The target is a J517_1871 family lipoprotein from Pseudomonas: MRAIALFIAAATLAGCTMPFDDLRNNDFVSVQPQPAPSDIAGVWTGSAGPYLMTLIINSDGTGSHCYTWGESNVLERLKFDGNQVRIQDGSRLKVYRSGYQLIGQAPYTGSQPINFVQDSNLANASVYCAKNL

The starting antibody Fv, numbered sequentially along each chain, is: VH: DVQLQESGPSLVKPSQTLSLTCSVTGDLFFLSLWSWIRKFPGNRLEYMGYVNSKGKTKYNPSLKSRISITRDTSKNQYYLDLNSVTTEDTATYYCANDATGYWGQGTLVTVSA VL: DIVLTQSPATLSVTPGNSVSLSCRASQSVDKFLHWYQQKSHESPRLLIKAASMLESGIPSRFSGSGSGTDFTLSINSVETEDFGMYFCQQLYKFISTFGGGTKLEIK

In silico complex, binder last:
Amino acid sequence: MRAIALFIAAATLAGCTMPFDDLRNNDFVSVQPQPAPSDIAGVWTGSAGPYLMTLIINSDGTGSHCYTWGESNVLERLKFDGNQVRIQDGSRLKVYRSGYQLIGQAPYTGSQPINFVQDSNLANASVYCAKNL
Amino acid sequence: DVQLQESGPSLVKPSQTLSLTCSVTGDLFFLSLWSWIRKFPGNRLEYMGYVNSKGKTKYNPSLKSRISITRDTSKNQYYLDLNSVTTEDTATYYCANDATGYWGQGTLVTVSA
Amino acid sequence: DIVLTQSPATLSVTPGNSVSLSCRASQSVDKFLHWYQQKSHESPRLLIKAASMLESGIPSRFSGSGSGTDFTLSINSVETEDFGMYFCQQLYKFISTFGGGTKLEIK
Repeated sequence: MRAIALFIAAATLAGCTMPFDDLRNNDFVSVQPQPAPSDIAGVWTGSAGPYLMTLIINSDGTGSHCYTWGESNVLERLKFDGNQVRIQDGSRLKVYRSGYQLIGQAPYTGSQPINFVQDSNLANASVYCAKNL
Repeated sequence: DVQLQESGPSLVKPSQTLSLTCSVTGDLFFLSLWSWIRKFPGNRLEYMGYVNSKGKTKYNPSLKSRISITRDTSKNQYYLDLNSVTTEDTATYYCANDATGYWGQGTLVTVSA
Repeated sequence: DIVLTQSPATLSVTPGNSVSLSCRASQSVDKFLHWYQQKSHESPRLLIKAASMLESGIPSRFSGSGSGTDFTLSINSVETEDFGMYFCQQLYKFISTFGGGTKLEIK
């Protein structure tokens, strides 16, 4: 199971959603990237057990979302919309700073945050993400 | 904050089923893998398996015919059943959350006639 | 199964000195290696996740490095509360596995 698919599934589990709603309701193309604050922009890596995710958030609000879960690897585009990272598969991650960390939390009731650290040299990223970002 | 606590019998007879409960308090993590891990005498650790937030399970192949992990979301509990135990199943049993790295305190289960 | 081999089995150190603990995997686990501390009669405590990412609330004298098969946990200026068992866990392949541990003890 891919992390992007899991985020979409987690968001839809709060409501009664048809299996293909995320593919049919994905508005990523229409999202207008917004400038990211200097404390949000950057390269960020976060771990949740078998799941390792790296976000590149450019100052213009464009960027990349990459993760590895076991042998599964996913690289997609992202857009910052002013308070959320919008991912190409339609998933969303609210982001904010807490000390030196970036906190990312899916907009699903009961979701736990993922703690991201600065990773501008990709030293903490998975092998796949370090190679392909 | 999230806490995990194992409960169940400390002594089980050979050939019986070992049944343990993990009670979870605090916020649930929907990406979590809720696992059982055991530590044998001599400090060797063995990952037994997990159940995820959708009720899907994965088991250690060495235990696959004997193990069952289930959950009750209304009680914030998940369970271990290990059938047909032998003295070689004597261990400290932990429940754990793979995503957060939190473990319970562990419960020693002795299998003995 | 992926075998994790920790060395040394026991490491004696005088407080204030620095140490390094090794975990070697039988095949690549990418970055998916966690380090735990376990003191007698306590739950394991996560120190380092994903090879090098320090867990919140863990002192900065702990650090981790490595990728693939060779991993190191470093403790800069060991304090008396650091003595105990240390073990690694891989979460890369199905059926997570653990190292045999390193006992850190006072010299």

All structures and outcomes here are computed rather than measured, so real binding may differ.

Problem: Heavy-chain Phe30→Tyr/light-chain Phe32→Leu: good idea or bad idea for binding?

Solution: Bad idea; predicted binding drops. Heavy-chain residue 30 leaves target Tyr108 and Ser111 for Ile87, Ser91 and Leu93, hydrogen-bonding to His65 as the pose shifts. Light-chain Leu32 only grazes target Pro50, Leu52 and Thr68, where phenylalanine's broader ring rests firmly. Either change could be responsible, and the starting design remains the current lead.

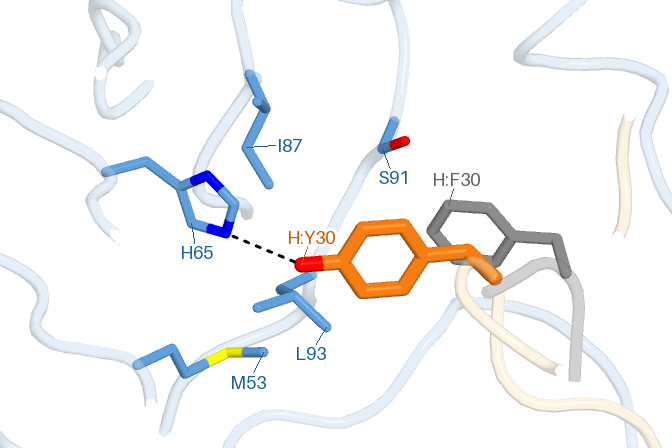
Heavy-chain Phe30→Tyr in the new pose, old side chain gray and new orange, with target residues including His65, Ile87 and Leu93 in blue. Only one of the repeated predictions is pictured each time, with dashes for its possible hydrogen bonds; the text follows the consensus of the predictions, so the two can differ.

Problem: Characterise the effect of heavy-chain Phe30→Asn on binding.

Solution: Strongly unfavourable: predicted binding suffers badly. No reliable pose emerges, but a small polar amide plausibly cannot replace the ring lying against target Tyr108 and Ser111.

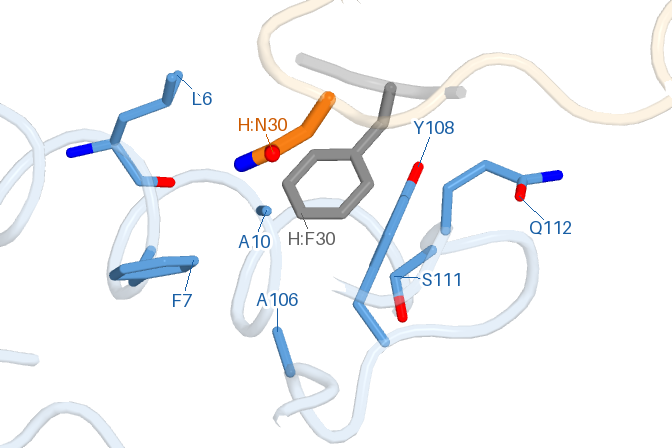
Heavy-chain Phe30→Asn, overlaid on the earlier pose near target Tyr108 and Ser111.

Problem: Is the heavy-chain Leu33→Ser variant a poorer binder than the current lead?

Solution: Yes, it is predicted to be poorer, and its placement is uncertain. The leucine only brushes target Pro50, so contacts do little to explain the loss.

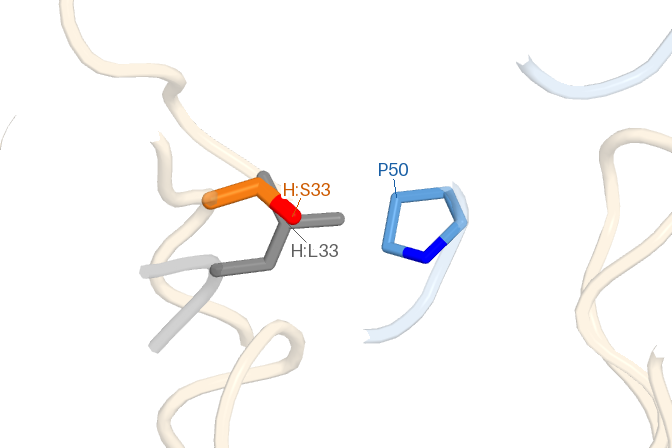
Heavy-chain Leu33→Ser beside target Pro50.

Problem: What happens to affinity when light-chain Leu91→Tyr is introduced?

Solution: Predicted affinity rises, and this becomes the current lead. Tyrosine keeps target Pro50, releases Gly49 and hydrogen-bonds through its backbone to Trp69. The pose shifts, bringing heavy-chain Leu33 and light-chain Phe32 against that tryptophan too. Enclosing its large ring apparently outweighs losing heavy-chain Ala99's backbone hydrogen bond to target Gly49 and light-chain Phe32's contacts with target Pro50 and Tyr51.

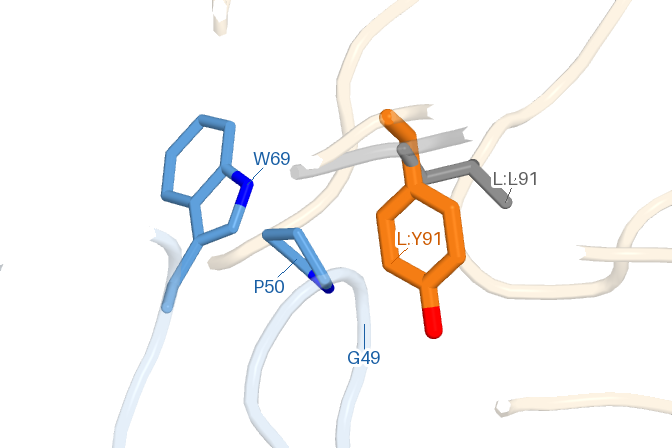
Light-chain Leu91→Tyr with target Gly49, Pro50 and Trp69.

Problem: Would you expect light-chain Phe32→Trp to destabilise the complex?

Solution: Yes, severe destabilisation is predicted, with no dependable pose. Phenylalanine sits against target Leu52, Thr68 and Trp69, where a double ring may be too bulky.

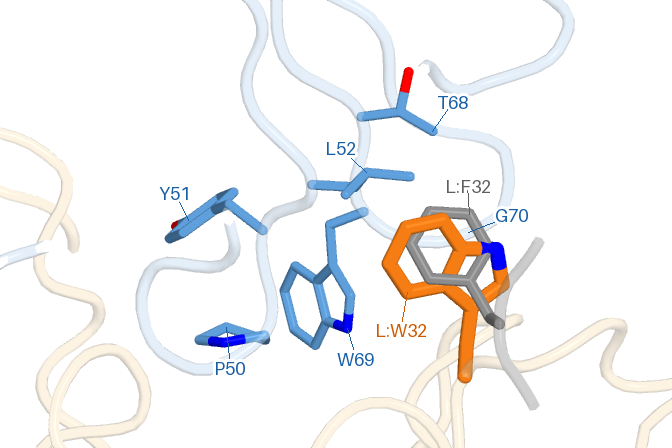
Light-chain Phe32→Trp among target Leu52, Thr68 and Trp69.

Problem: The claim is that heavy-chain Lys54→Gln/light-chain Lys49→Ser binds better than the current lead. Agree or disagree?

Solution: Disagree; it is predicted to bind far worse and cannot be placed reliably. Heavy-chain Lys54 has no lasting target contact and light-chain Lys49 merely skims target Ser47, leaving so large a loss unexplained.

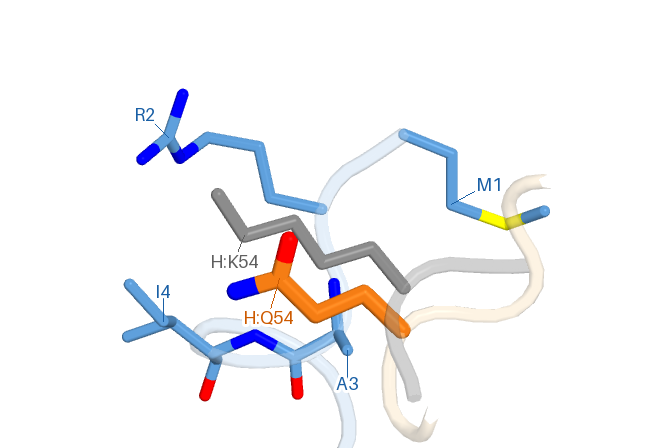
Heavy-chain Lys54→Gln, overlaid on the earlier pose with target Met1 through Ile4.

Problem: Heavy-chain Lys54→Glu/light-chain Asp30→Glu: good idea or bad idea?

Solution: Bad idea; predicted binding drops sharply, and the pose is unresolved. Light-chain Asp30 nestles against target Ser126 and Val127, hydrogen-bonding to the latter's backbone. Glutamate's extra carbon could spoil that geometry, although the heavy-chain charge reversal may also matter.

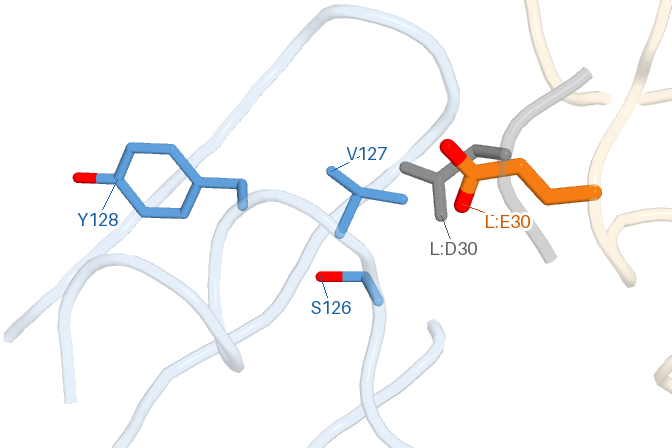
Light-chain Asp30→Glu beside target Ser126, Val127 and Tyr128.

Problem: Characterise the effect of light-chain Tyr91→Ile/Phe94→Leu.

Solution: Unfavourable: modelled binding suffers. Light-chain Ile91 meets target Gly49, and Leu94 reaches Pro50 where phenylalanine has no steady partner. The shifted pose restores heavy-chain Ala99's hydrogen bond and adds a salt bridge from light-chain Lys93 to target Glu71. However, the hydrogen bond and packing at target Trp69 disappear, suggesting that they matter more.

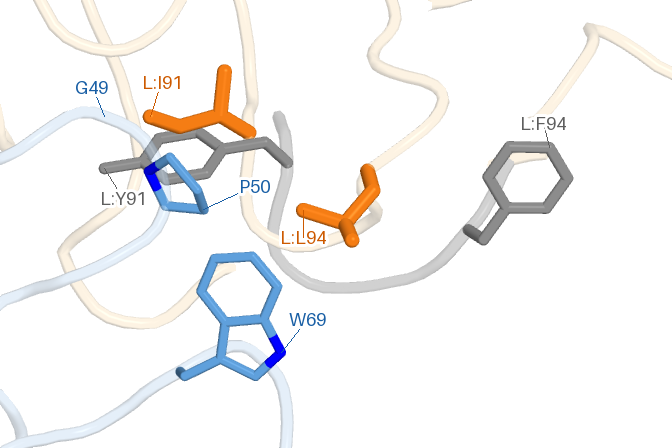
Light-chain Tyr91→Ile/Phe94→Leu with target Gly49, Pro50 and Trp69.

Problem: Is heavy-chain Ala99→Gly/light-chain Met53→Phe a poorer binder than the current lead?

Solution: No, it is predicted to be better, and both changes carry forward. Light-chain Phe53 keeps methionine's contacts with target Thr45, Gly46 and Asn124 and adds hydrophobic Leu52 and Val117. Heavy-chain residue 99 grazes target Gly49 either way. As the pose shifts, light-chain Lys31 gains a hydrogen bond to target Ala125's backbone, while light-chain Ala50 loses target Leu52. Broader nonpolar packing may help, but this step isolates neither change.

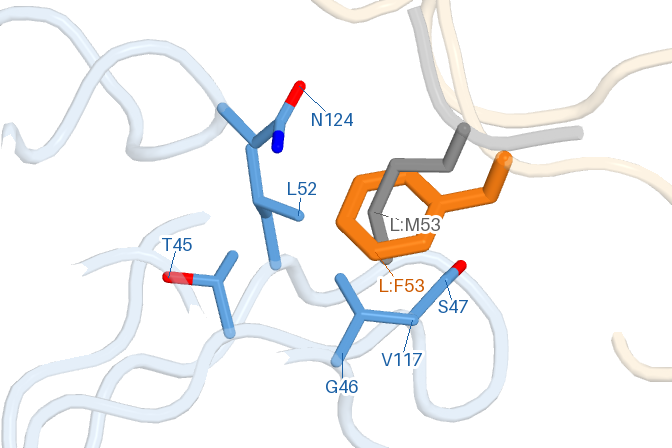
Light-chain Met53→Phe among target Thr45, Leu52, Val117 and Asn124.

Problem: What happens to affinity with light-chain Asp30→Ile?

Solution: Computed affinity falls steeply, leaving no trustworthy pose. Isoleucine's hydrocarbon side chain cannot reproduce aspartate's hydrogen bond to target Val127. Together with the glutamate variant, this suggests that both polarity and length matter here.

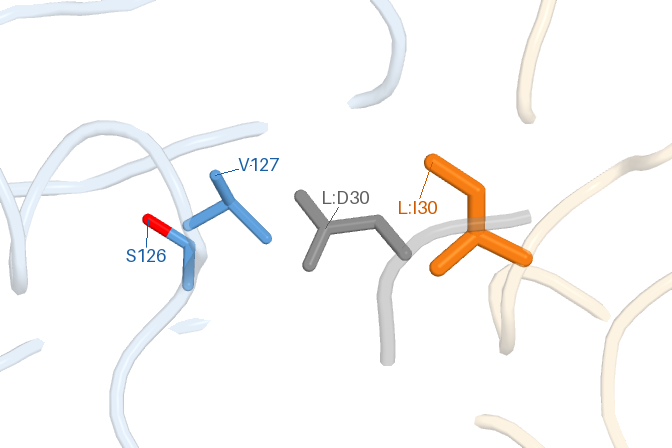
Light-chain Asp30→Ile beside target Ser126 and Val127.

Problem: Would you expect heavy-chain Lys56→Asp/heavy-chain Thr100→Ser/light-chain Phe53→Leu to destabilise the complex?

Solution: No, it is predicted to be stabilised, and all three changes join the current lead. Light-chain Leu53 retains only target Gly46 and Asn124. Heavy-chain Ser100 newly brushes target Gly49, while heavy-chain residue 56 still lacks a steady partner. The pose shifts, returning light-chain Ala50 to target Leu52 and bringing heavy-chain Asp27 onto target Gly110, but losing the bond to target Ala125. These trades do not clearly explain the gain, and no single change earns the credit.

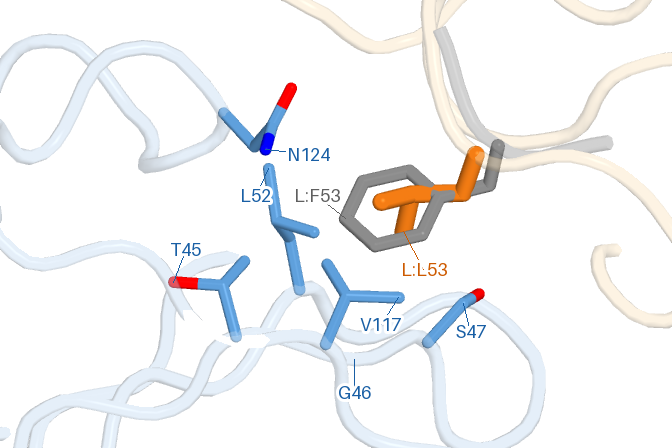
Light-chain Phe53→Leu among target Gly46, Leu52, Val117 and Asn124.

Problem: The claim is that heavy-chain Leu31→Phe/heavy-chain Leu33→Met/light-chain Leu53→Asn improves on the current lead. Agree or disagree?

Solution: Disagree; expected binding is far worse, and the arrangement is uncertain. In the current lead, heavy-chain Leu31 skims target Pro50, heavy-chain Leu33 leans on target Trp69, and light-chain Leu53 covers target Gly46 and Asn124. Flexible methionine or polar asparagine could disturb this packing, but the three changes cannot be separated.

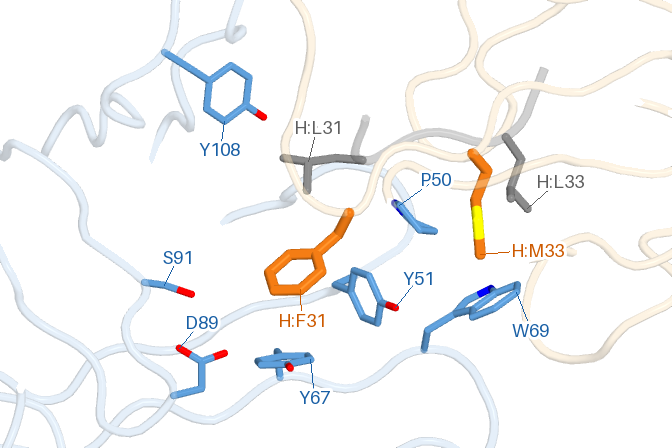
Heavy-chain Leu31→Phe/Leu33→Met near target Pro50, Trp69 and Tyr108.

Problem: Heavy-chain Leu31→Phe/light-chain Lys31→Tyr/light-chain Tyr91→Ile: good idea or bad idea?

Solution: Bad idea; predicted binding plunges, without a convincing pose. Light-chain Lys31 lies along target Leu52 and Asn124 and hydrogen-bonds to Ala123's backbone, a reach that rigid tyrosine may not match. Light-chain Ile91 may again forfeit target Trp69, though no change is tested alone.

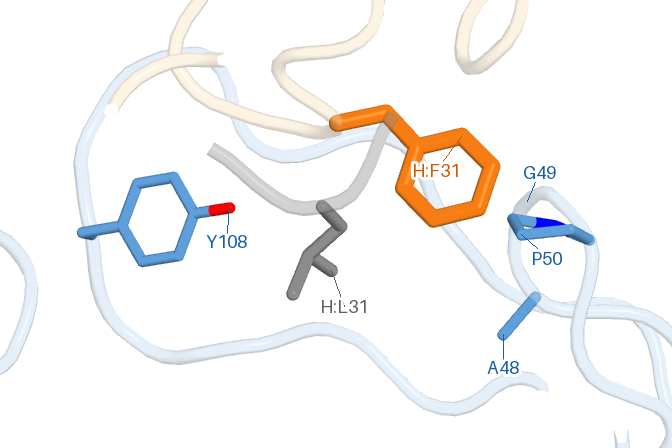
Heavy-chain Leu31→Phe, overlaid on the earlier pose near target Pro50 and Tyr108.

Problem: Characterise the effect of light-chain Leu53→His.

Solution: Strongly unfavourable: modelled binding suffers greatly, and no pose is secure. Methionine, phenylalanine and leucine all fit against target Gly46 and Asn124, so histidine's polarity is a likelier cause than its size. The asparagine variant fits that reading.

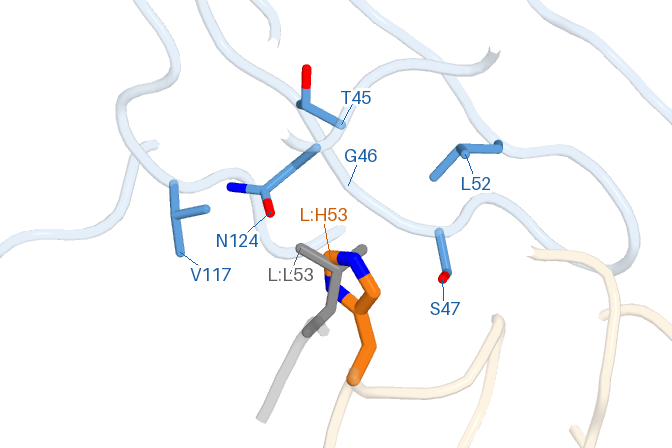
Light-chain Leu53→His among target Gly46, Leu52 and Asn124.

Problem: Is heavy-chain Leu31→Tyr a poorer binder than the current lead?

Solution: No, it is predicted to be about equivalent, and leucine stays. A glancing contact with target Pro50 gives way to one with Tyr108, suggesting that neither side chain contributes much.

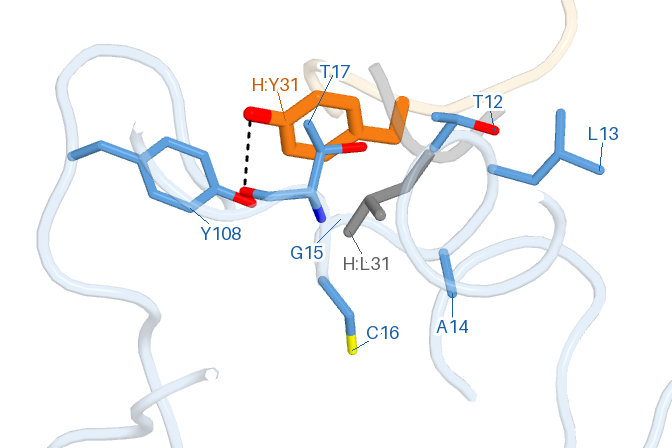
Heavy-chain Leu31→Tyr with target Tyr108 and Thr12 through Thr17.

Problem: What happens to affinity with heavy-chain Leu28→Thr?

Solution: Predicted affinity holds roughly steady, and the change is not kept. Leucine scarcely reaches target Gln112 and threonine finds no consistent partner, so there seems little to lose.

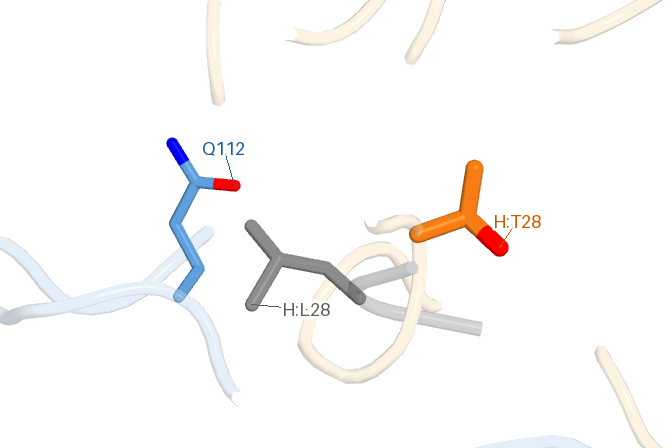
Heavy-chain Leu28→Thr near target Gln112.

The best design overall carries heavy-chain Lys56→Asp/Ala99→Gly/Thr100→Ser and light-chain Met53→Leu/Leu91→Tyr. It has a confidently modelled interface and is predicted to bind far better than the start: VH: DVQLQESGPSLVKPSQTLSLTCSVTGDLFFLSLWSWIRKFPGNRLEYMGYVNSKGDTKYNPSLKSRISITRDTSKNQYYLDLNSVTTEDTATYYCANDGSGYWGQGTLVTVSA VL: DIVLTQSPATLSVTPGNSVSLSCRASQSVDKFLHWYQQKSHESPRLLIKAASLLESGIPSRFSGSGSGTDFTLSINSVETEDFGMYFCQQYYKFISTFGGGTKLEIK

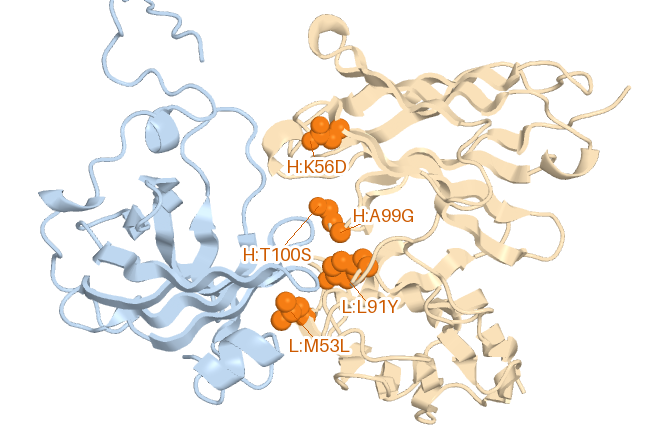
The final complex, target pale blue and binder pale orange, with side chains that differ from the start as orange spheres.

What does this target want? The predictions favour an interface carried mainly by light-chain residues. Light-chain Tyr91 and Phe32 join heavy-chain Leu33 around target Trp69, with light-chain Tyr92 on neighbouring target Gly70. Short, acidic light-chain Asp30 and long, basic Lys31 hydrogen-bond to the target backbone at Val127 and Ala123, respectively. Small light-chain Ala50 and Ser52 meet target Leu52 and Asn124, and light-chain position 53 does best with a nonpolar side chain. An aromatic ring is favoured at heavy-chain Phe30, although its target partner varies with the pose and ends as Phe20.

The predictions argue against tryptophan at light-chain 32, isoleucine at light-chain 30, histidine at light-chain 53, and small polar residues at heavy-chain 30 or 33. They also discourage giving up the hold on target Trp69, even for a new salt bridge.